Client: The target is translation initiation factor IF-1, from Terriglobia.
Target sequence: MNASEAERSAEATVVELLPSALVRVRLEGEHQLIAHLPSAQSANFVRLRVGDRVRVALSVQDRSRGRVLEVLAKG
Starting antibody, heavy and light variable domains, each numbered sequentially: VH: QVQLVQSGAEVKKPGASVKVSCKASGYTSTDNNLHWVRQAPGQGLEWMGETDSILRRTTYNEKFKGKATMTRDTSTSTAYMELSSLRSEDTAVYYCTIEFLNEPGFSYWGQGTLVTVSS VL: DIVMTQTPLSLSVTPGQPASISCRSSQSLLDDFGENALEWYLQKPGQSPKLLIYKASNRASGVPDRFSGSGSGTGFTLKISRVEAEDVGVYYCFQNLYIPATFGGGTKLEIK

Computed backbone of the complex, before any changes:
Amino acid sequence: MNASEAERSAEATVVELLPSALVRVRLEGEHQLIAHLPSAQSANFVRLRVGDRVRVALSVQDRSRGRVLEVLAKG
Amino acid sequence: QVQLVQSGAEVKKPGASVKVSCKASGYTSTDNNLHWVRQAPGQGLEWMGETDSILRRTTYNEKFKGKATMTRDTSTSTAYMELSSLRSEDTAVYYCTIEFLNEPGFSYWGQGTLVTVSS
Amino acid sequence: DIVMTQTPLSLSVTPGQPASISCRSSQSLLDDFGENALEWYLQKPGQSPKLLIYKASNRASGVPDRFSGSGSGTGFTLKISRVEAEDVGVYYCFQNLYIPATFGGGTKLEIK
């Protein structure tokens, strides 16, 4: 995670699991986005469930998309 | 039609402060990022910072931390940038510009506010 | 900070002739989705900047098709196939992938 990603990241809750290593998440302001899991195959990312808390970085070029940076808490 | 209308030109003495406003109209979405860009006379464009409506965060170019304070008043659709402890090198045209959520690029710009700092 | 280097610094073009402007970034501007986070702006004399190109090659709304962008990673080009008098101004490349966002130094286009 670089400094620019950290500045563009926020906590979110997983609200839907999607195909192809994607998840829909909701931020505190009700904004939702589709985030992809990183290529790292950690057990935490592979086993996400609805209700889990994650940190996501928003894409600069489309704020309806992002990347999961870490799992914060399992729901 | 989206419009950004900025406050008028200001002439200030060194040490003073100035607050530039940027009023947005013509759209109903609050999901946008508002940026500030400056241009010193005869010079290029320089990004100063942004207020992110989704992250609810202001991110500054480190060069302007302590100089600029950027805020937004959603009830009036107006953004503000306050410049403190003005010096002659702060003389520039200051632009506000908006970037919408799912489209990159600064598609709408204010007309610019000239701030002149002279003794 | 990402340095955006434009060449040439200025150019003078006969109306109807092509023009080409280069921009190089000190780091790759490819984002996580394989798209280039590179934009081009034109500032006409006495006016605010105007977006021409986003994602390196996509024209913004209302921009004539004589403008085209290309390139990837660290090297990008803006081309004007047939320069018109209304194209006079300063062209800037821009990145906002990394904080702080940075503009190139600008390329001034004049009519010969």
Every structure and every binding verdict here is computed, not measured at the bench.

Client: For my report I need a short answer: what is the expected effect of heavy P104G, in CDR-H3, on binding?

Consultant: It is expected to diminish binding, so the parent sequence stays as it is. Heavy Pro104 rests against target Gln61, and Gly104 makes no steady contact with the target. The likely reason is size: glycine has no side chain to cover Gln61. Heavy Thr59 gains a contact with target Glu7, which does not appear to compensate.

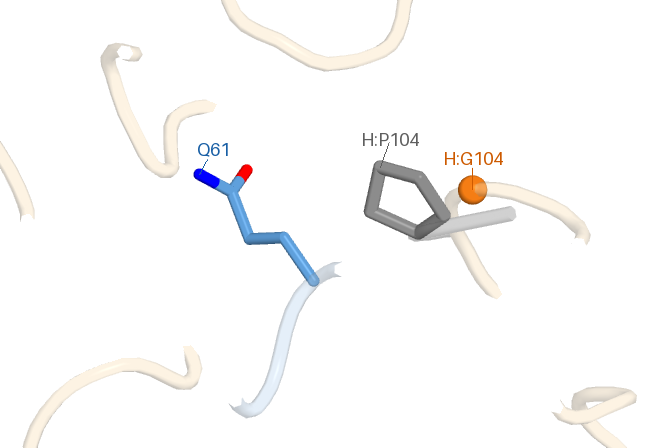
Heavy P104G beside target Gln61, with the old side chain in gray, the new one in orange and the target in blue. Here and below, any dashes link polar atoms that lie close in one sampled model; a bond that most other predictions lack is treated as absent in the text.

Client: Rate heavy P104S/light A37P: helps, hurts, or neutral?

Consultant: Hurts, by prediction, and neither mutation is kept. Both positions border target Gln61. Heavy Ser104 only grazes it where Pro104 sits firmly against it, while light Pro37, in CDR-L1, keeps the contact that Ala37 makes. The weakened contact at heavy 104 may explain the loss, since serine is smaller and more polar than proline, but the pair does not show which mutation is responsible.

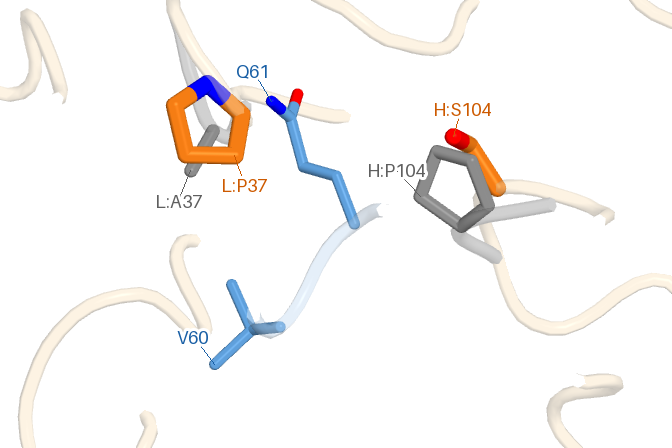
Heavy P104S and light A37P, drawn with target Val60 and Gln61.

Client: How does the light D32G mutant compare with the parent sequence in its affinity for the target?

Consultant: It is predicted to fall far short, and the parent sequence is unchanged. Light Asp32, in CDR-L1, forms a salt bridge with target Arg67, although target Glu5, another negative charge, lies close by. With Gly32 the model no longer places this region reliably, so no new contacts can be read. As this mutation stands alone, the loss belongs to it, probably because glycine gives up the charge that pairs with Arg67.

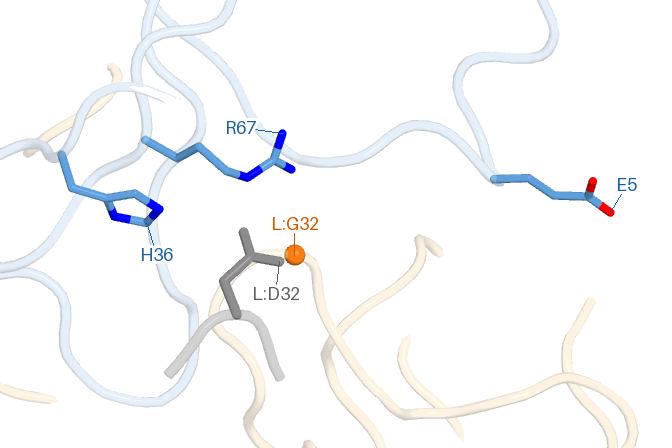
Light D32G, drawn with target Glu5, His36 and Arg67.

Client: Is the light E35H/light A37T mutant a poorer binder of the target than the parent sequence?

Consultant: Yes, a much poorer binder, by prediction; both mutations are dropped. In the parent sequence, light Glu35 makes only marginal contact with target Gln61, while light Ala37 packs against it. In the mutant neither His35 nor Thr37 has a dependable position. The small contacts being replaced do not account for so large a drop, and the two mutations cannot be separated.

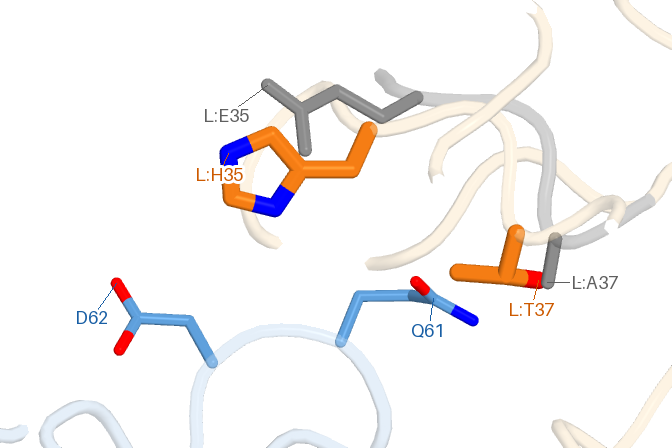
Light E35H and light A37T, drawn with target Gln61 and Asp62.

Client: If light N36L/light A37V went into the binder, would the complex be more or less stable?

Consultant: About equally stable, as modelled, and the parent sequence is retained. Light Leu36 touches target Gln61 as faintly as Asn36 does, and light Val37 keeps Ala37's packing on the same residue. The hydrogen bond from light Asp31 to Gln61 disappears, yet the overall prediction hardly moves. Valine is only modestly larger than alanine and also nonpolar, which may be why it fits here.

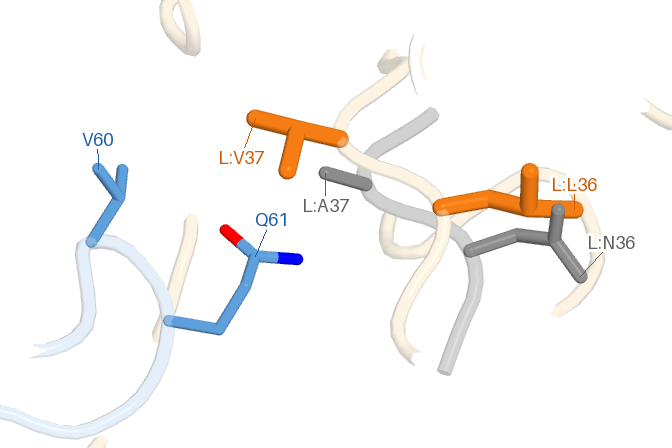
Light N36L and light A37V, drawn with target Val60 and Gln61.

Client: What is the expected effect of heavy L55F/light K55R on binding?

Consultant: It is expected to diminish binding severely, and the parent sequence remains. Heavy Leu55, in CDR-H2, packs against target Arg8 and Leu58; light Lys55, in CDR-L2, packs against target Gln61. Neither replacement is placed with confidence. Phenylalanine is bulkier than leucine and may not fit between Arg8 and Leu58, while lysine to arginine at least preserves the charge. Even so, the pair leaves the blame unassigned.

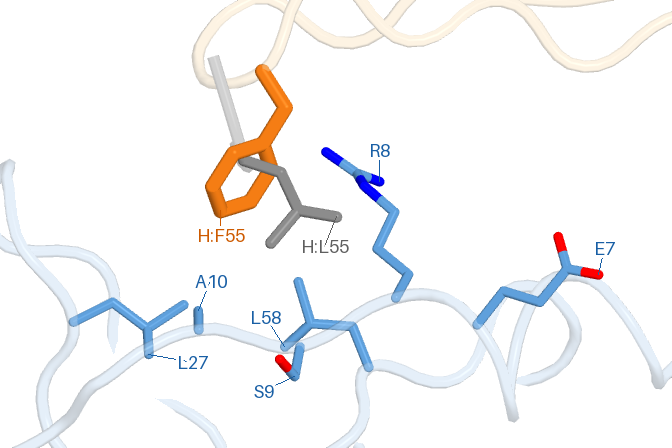
Heavy L55F, drawn with target Glu7, Arg8, Ser9, Ala10, Leu27 and Leu58.

Client: Rate heavy L101K/light I99L: helps, hurts, or neutral?

Consultant: Helps, by prediction, and both mutations enter the parent sequence. Heavy Lys101, in CDR-H3, keeps Leu101's packing on target His31 and Arg63 and its backbone-to-backbone hydrogen bond with Arg63. Light Leu99, in CDR-L3, keeps Ile99's packing on target Ser4, Glu7 and Arg8, and its backbone still bonds to Ser4. Since the contacts are the same before and after, they do not explain the gain or say which mutation brings it.

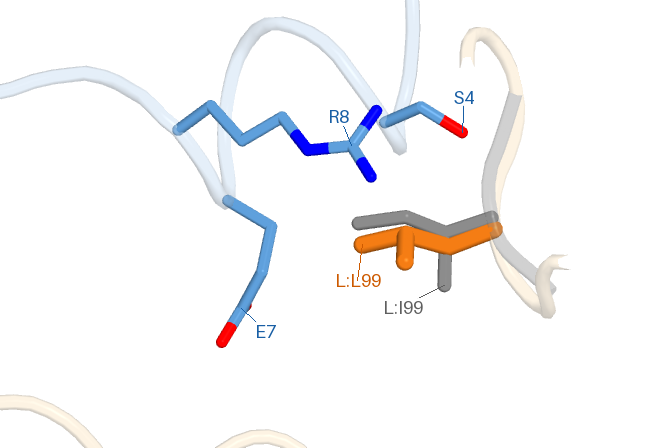
Light I99L, drawn with target Ser4, Glu7 and Arg8.

Client: How does the heavy I54P/heavy R57S mutant compare with the new parent sequence in affinity?

Consultant: It is predicted to fall far short, so neither mutation is adopted. Both residues lie in CDR-H2. Heavy Ile54 packs on target His31 and Arg63, and the side chain of heavy Arg57 hydrogen-bonds to the backbone of target Glu7 and Ser9. The model finds no trustworthy position for Pro54 or Ser57. Serine is much shorter than arginine and probably cannot replace its reach, though the share of the loss due to each mutation is unknown.

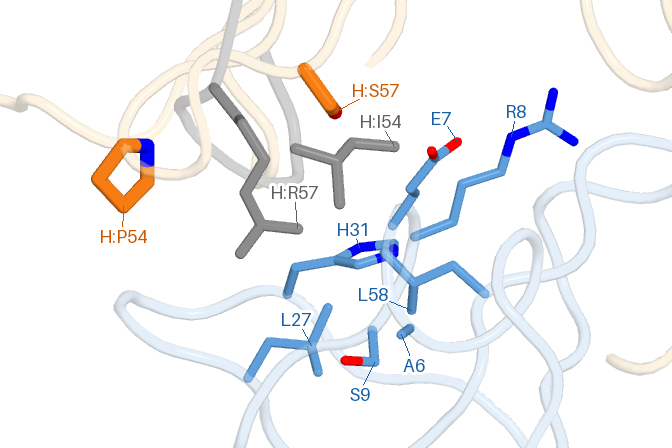
Heavy I54P and heavy R57S, drawn with target Ala6, Glu7, Arg8, Ser9, Leu27, His31 and Leu58.

Client: Is the light N96S/light Y98R mutant a poorer binder than the parent sequence?

Consultant: Yes, much poorer, by prediction, and the parent sequence stands. Light Asn96, in CDR-L3, hydrogen-bonds to target Arg8 through both its backbone and its side chain, and packs on target Val60. Light Tyr98 only skims target Asn2, Ser4 and Arg8. Neither new residue is modelled reliably. A plausible cause is that Arg98 brings a positive charge near Arg8, but the serine at 96 may matter as much.

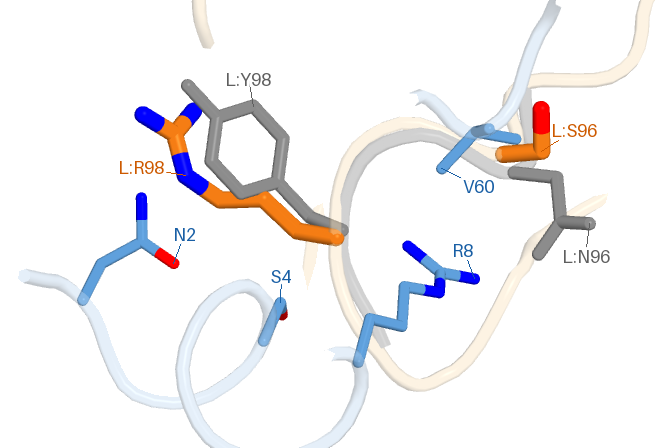
Light N96S and light Y98R laid onto the earlier design's pose, with target Asn2, Ser4, Arg8 and Val60.

Client: If light L99R went into the binder, would the complex be more or less stable?

Consultant: Far less stable, as modelled, and Leu99 stays. Light Arg99 gains a salt bridge with target Glu7 and keeps the backbone hydrogen bond to target Ser4. However, it gives up Leu99's packing on Ser4 and Arg8, and heavy Thr59 loses its hydrogen bond to Glu7. The likely problem is charge: arginine at this position sits close to Arg8, and the new salt bridge does not appear to pay for that.

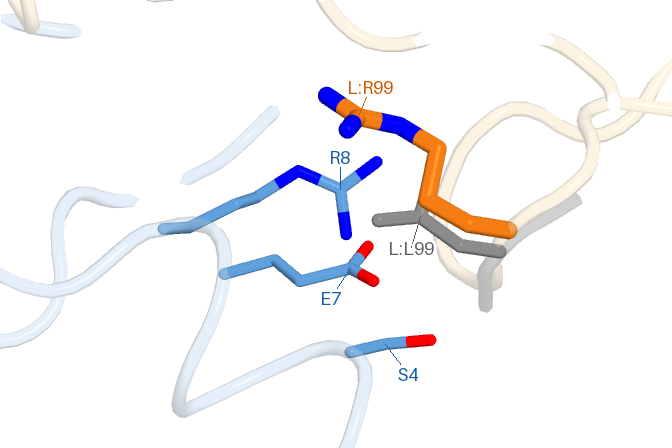
Light L99R, drawn with target Ser4, Glu7 and Arg8.

Client: What is the expected effect of heavy N102K on binding?

Consultant: It is expected to enhance binding, and Lys102 joins the parent sequence. Heavy Asn102, in CDR-H3, barely reaches target Asp62 and Ser64. Lys102 packs properly on Ser64, and its neighbor heavy Lys101 now packs there too. Lysine's longer side chain probably gives the loop more contact with this part of the target. This mutation is tested alone, so the predicted gain is its own.

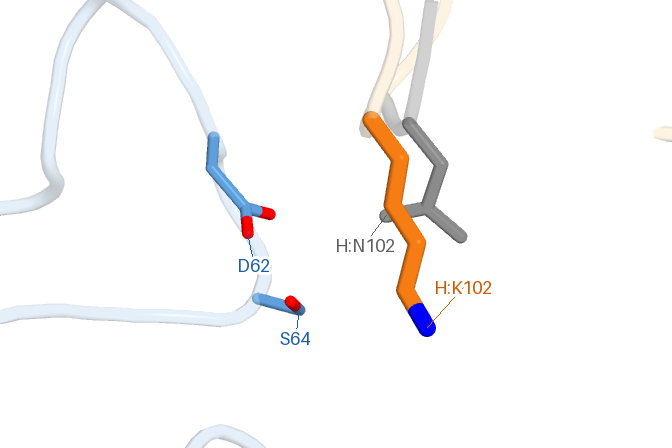
Heavy N102K, drawn with target Asp62 and Ser64.

Client: Rate heavy L55E/light Y98F: helps, hurts, or neutral?

Consultant: Hurts badly, by prediction, and both mutations are rejected. Heavy Leu55 packs on target Arg8 and Leu58, whereas light Tyr98 has only passing contact with Asn2, Ser4 and Arg8. The model settles neither Glu55 nor Phe98. Glutamate might be expected to attract Arg8, but it is a poor match for the greasy side chain of Leu58, which may be the larger effect. The contribution of Y98F remains open.

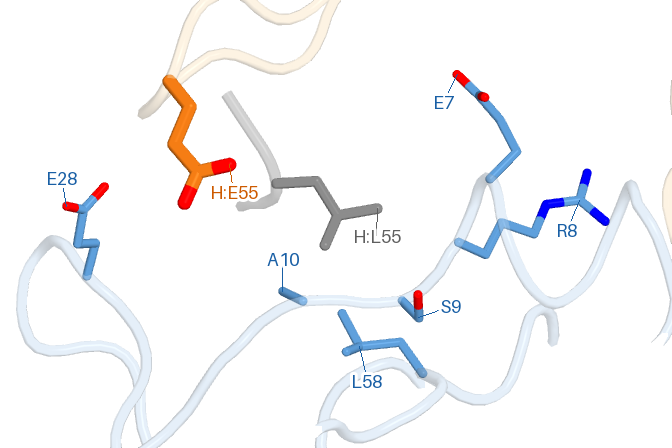
Heavy L55E laid onto the earlier design's pose, with target Glu7, Arg8, Ser9, Ala10, Glu28 and Leu58.

Client: How does the heavy R56N/heavy P104T mutant compare with the parent sequence in affinity?

Consultant: It is predicted to fall short, so the parent sequence does not change. Heavy Thr104 keeps the packing on target Gln61 and even adds a side-chain hydrogen bond to its backbone. Heavy Arg56, in CDR-H2, lightly touches target Glu28 and Gly29, and Asn56 has no steady contact. Losing a positive charge near Glu28 may contribute, but the contacts give no clear explanation, and the two mutations are not separated.

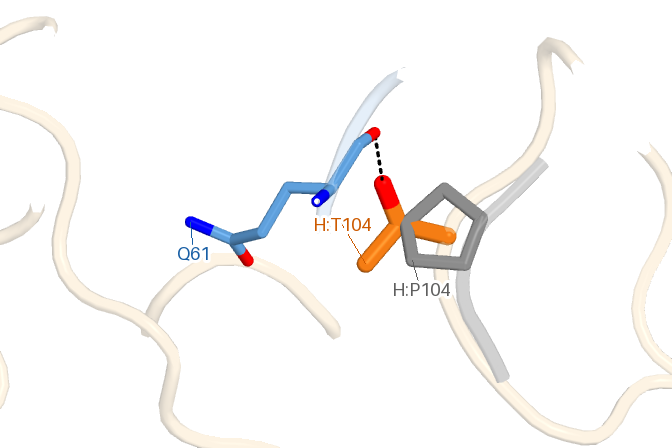
Heavy P104T, drawn with target Gln61.

Client: Is the heavy T59E/light L97R mutant a poorer binder than the parent sequence?

Consultant: Yes, by a wide margin in the prediction, and neither mutation is carried forward. Heavy Thr59, in CDR-H2, packs on and hydrogen-bonds to target Glu7. Light Leu97, in CDR-L3, offers a backbone hydrogen bond to target Arg8. No reliable arrangement emerges for either replacement. Repulsion is the likely reason, as Glu59 would face Glu7 and Arg97 would approach Arg8, but which clash matters more is unresolved.

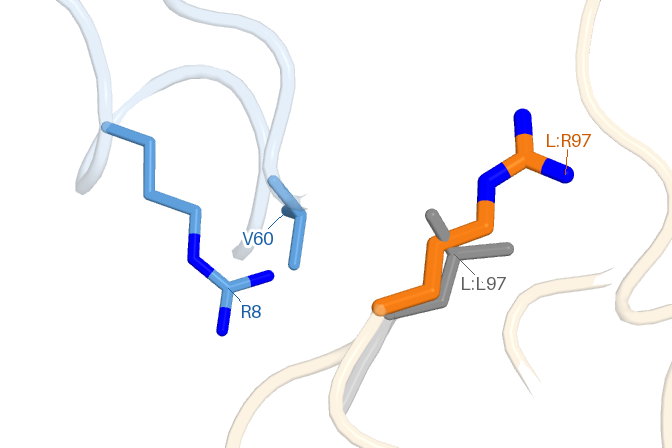
Light L97R laid onto the earlier design's pose, with target Arg8 and Val60.

Client: If heavy N33L/light L99I went into the binder, would the complex be more or less stable?

Consultant: Less stable, as modelled, and the parent sequence keeps Asn33 and Leu99. Heavy Asn33, in CDR-H1, hydrogen-bonds to target Arg63; Leu33 only packs against it. Light Ile99, a return to the starting residue, makes the same contacts as Leu99. Heavy Glu50 gains a salt bridge with target Arg8, without rescuing the prediction. Losing a polar partner for Arg63 is the likelier cause, but the return to isoleucine may also cost something.

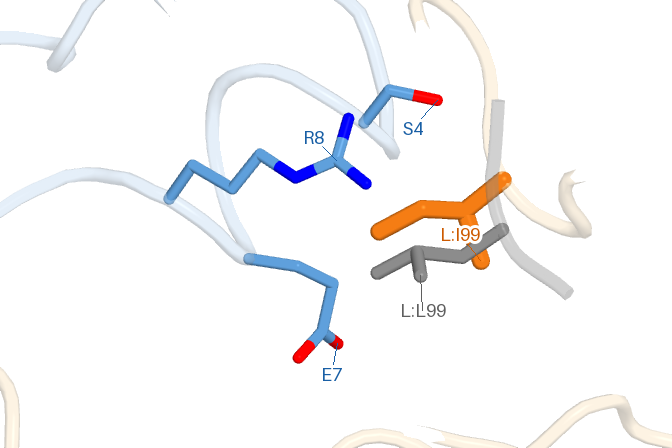
Light L99I, drawn with target Ser4, Glu7 and Arg8.

Client: What is the expected effect of heavy N33I/light A37P on binding?

Consultant: It is expected to diminish binding strongly, and the parent sequence holds. Heavy Ile33, like leucine, packs on target Arg63 but forfeits the hydrogen bond. Light Pro37 keeps contact with target Gln61 and adds Val60, while light Asp31 loses its hydrogen bond to Gln61. Two salt bridges appear, heavy Glu50 with Arg8 and heavy Glu99 with Arg63, yet the prediction still falls. A nonpolar residue at heavy 33 again seems a poor partner for Arg63, though proline at light 37 could share the blame.

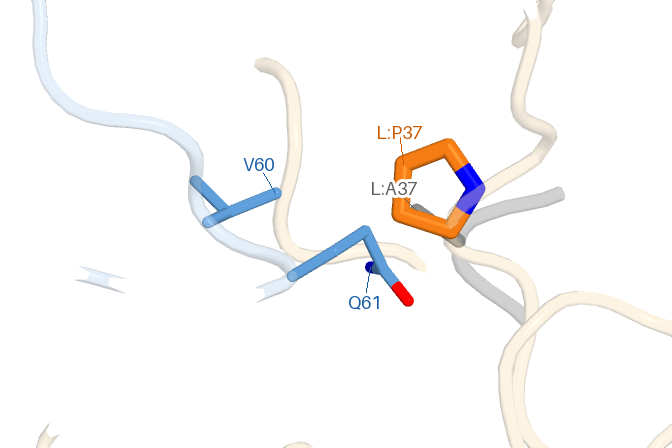
Light A37P, drawn with target Val60 and Gln61.

Client: Rate heavy L55W/light Y98F: helps, hurts, or neutral?

Consultant: Hurts badly, by prediction, and Leu55 and Tyr98 remain. Leu55's packing on target Arg8 and Leu58 gives way to a tryptophan the model cannot place with confidence, and Phe98 is equally uncertain. Tryptophan is much larger than leucine, so crowding is a reasonable inference. Y98F comes along here too, so its own effect is still unknown.

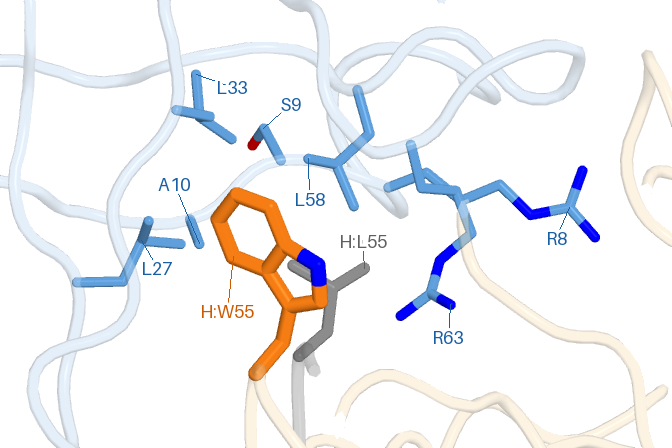
Heavy L55W, drawn with target Arg8, Ser9, Ala10, Leu27, Leu33, Leu58 and Arg63.

Client: How does the heavy E99Q/light N36L mutant compare with the parent sequence in affinity?

Consultant: It is predicted to outperform it, and both mutations are kept. Heavy Glu99, in CDR-H3, has no steady contact with the target, whereas the side chain of Gln99 hydrogen-bonds to the backbone of target Val60. Heavy Lys102 also comes to pack on target Asp62. Light Leu36 grazes Gln61 just as Asn36 does. The new hydrogen bond is the likeliest source of the gain, but light N36L is not excluded.

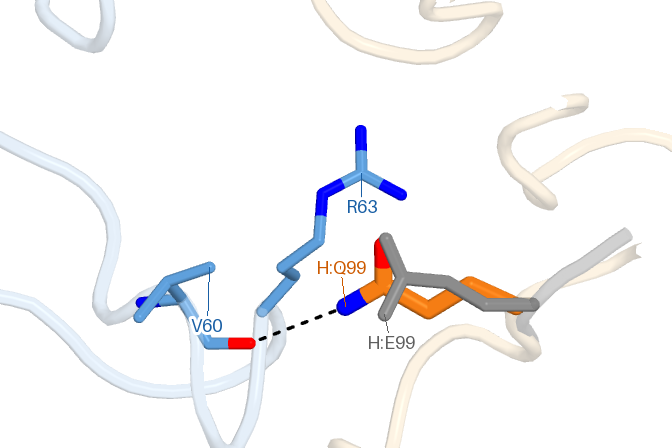
Heavy E99Q, drawn with target Val60 and Arg63.

Client: Which sequence is the overall best, then?

Consultant: This last mutant, which carries heavy E99Q, L101K and N102K with light N36L and I99L. It is predicted to bind far better than the starting antibody.
Final sequence: VH: QVQLVQSGAEVKKPGASVKVSCKASGYTSTDNNLHWVRQAPGQGLEWMGETDSILRRTTYNEKFKGKATMTRDTSTSTAYMELSSLRSEDTAVYYCTIQFKKEPGFSYWGQGTLVTVSS VL: DIVMTQTPLSLSVTPGQPASISCRSSQSLLDDFGELALEWYLQKPGQSPKLLIYKASNRASGVPDRFSGSGSGTGFTLKISRVEAEDVGVYYCFQNLYLPATFGGGTKLEIK

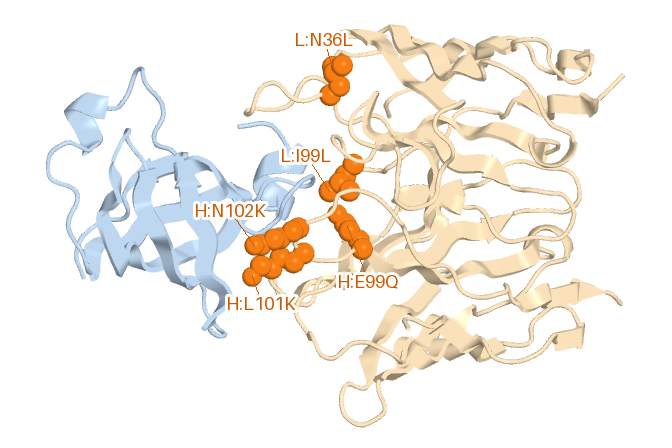
The whole final complex, with the target in pale blue, the binder in pale orange and the side chains that differ from the start as orange spheres.

Client: What does this target want from a binder?

Consultant: The predictions favor a binder that matches the target's charges and keeps its nonpolar contacts compact. Around target Arg63, they favor heavy Asp52 for a salt bridge and a polar Asn33 for a hydrogen bond; leucine and isoleucine at 33 both appear in weaker mutants, each with a partner mutation. In heavy CDR-H3, lysine at 102 has the clearest support, while Lys101 and Gln99 come from favorable pairs.

Near target Arg8 and Leu58, leucine is the favored residue at heavy 55: phenylalanine, tryptophan and glutamate all sit in much weaker mutants, though never alone. Light 99 favors a nonpolar residue, leucine perhaps over isoleucine, and arginine there is clearly disfavored. Extra positive charge near Arg8, or negative charge near Glu7, looks risky. Light Asp32 is worth keeping for its salt bridge with target Arg67.

Against target Gln61, proline is the safest choice at heavy 104, since glycine is worse alone and serine and threonine are worse in pairs. At light 37, alanine is safe and valine seems tolerated, while proline and threonine remain doubtful. Finally, a new contact is no guarantee: several mutants gain salt bridges or hydrogen bonds and are still predicted to bind less well.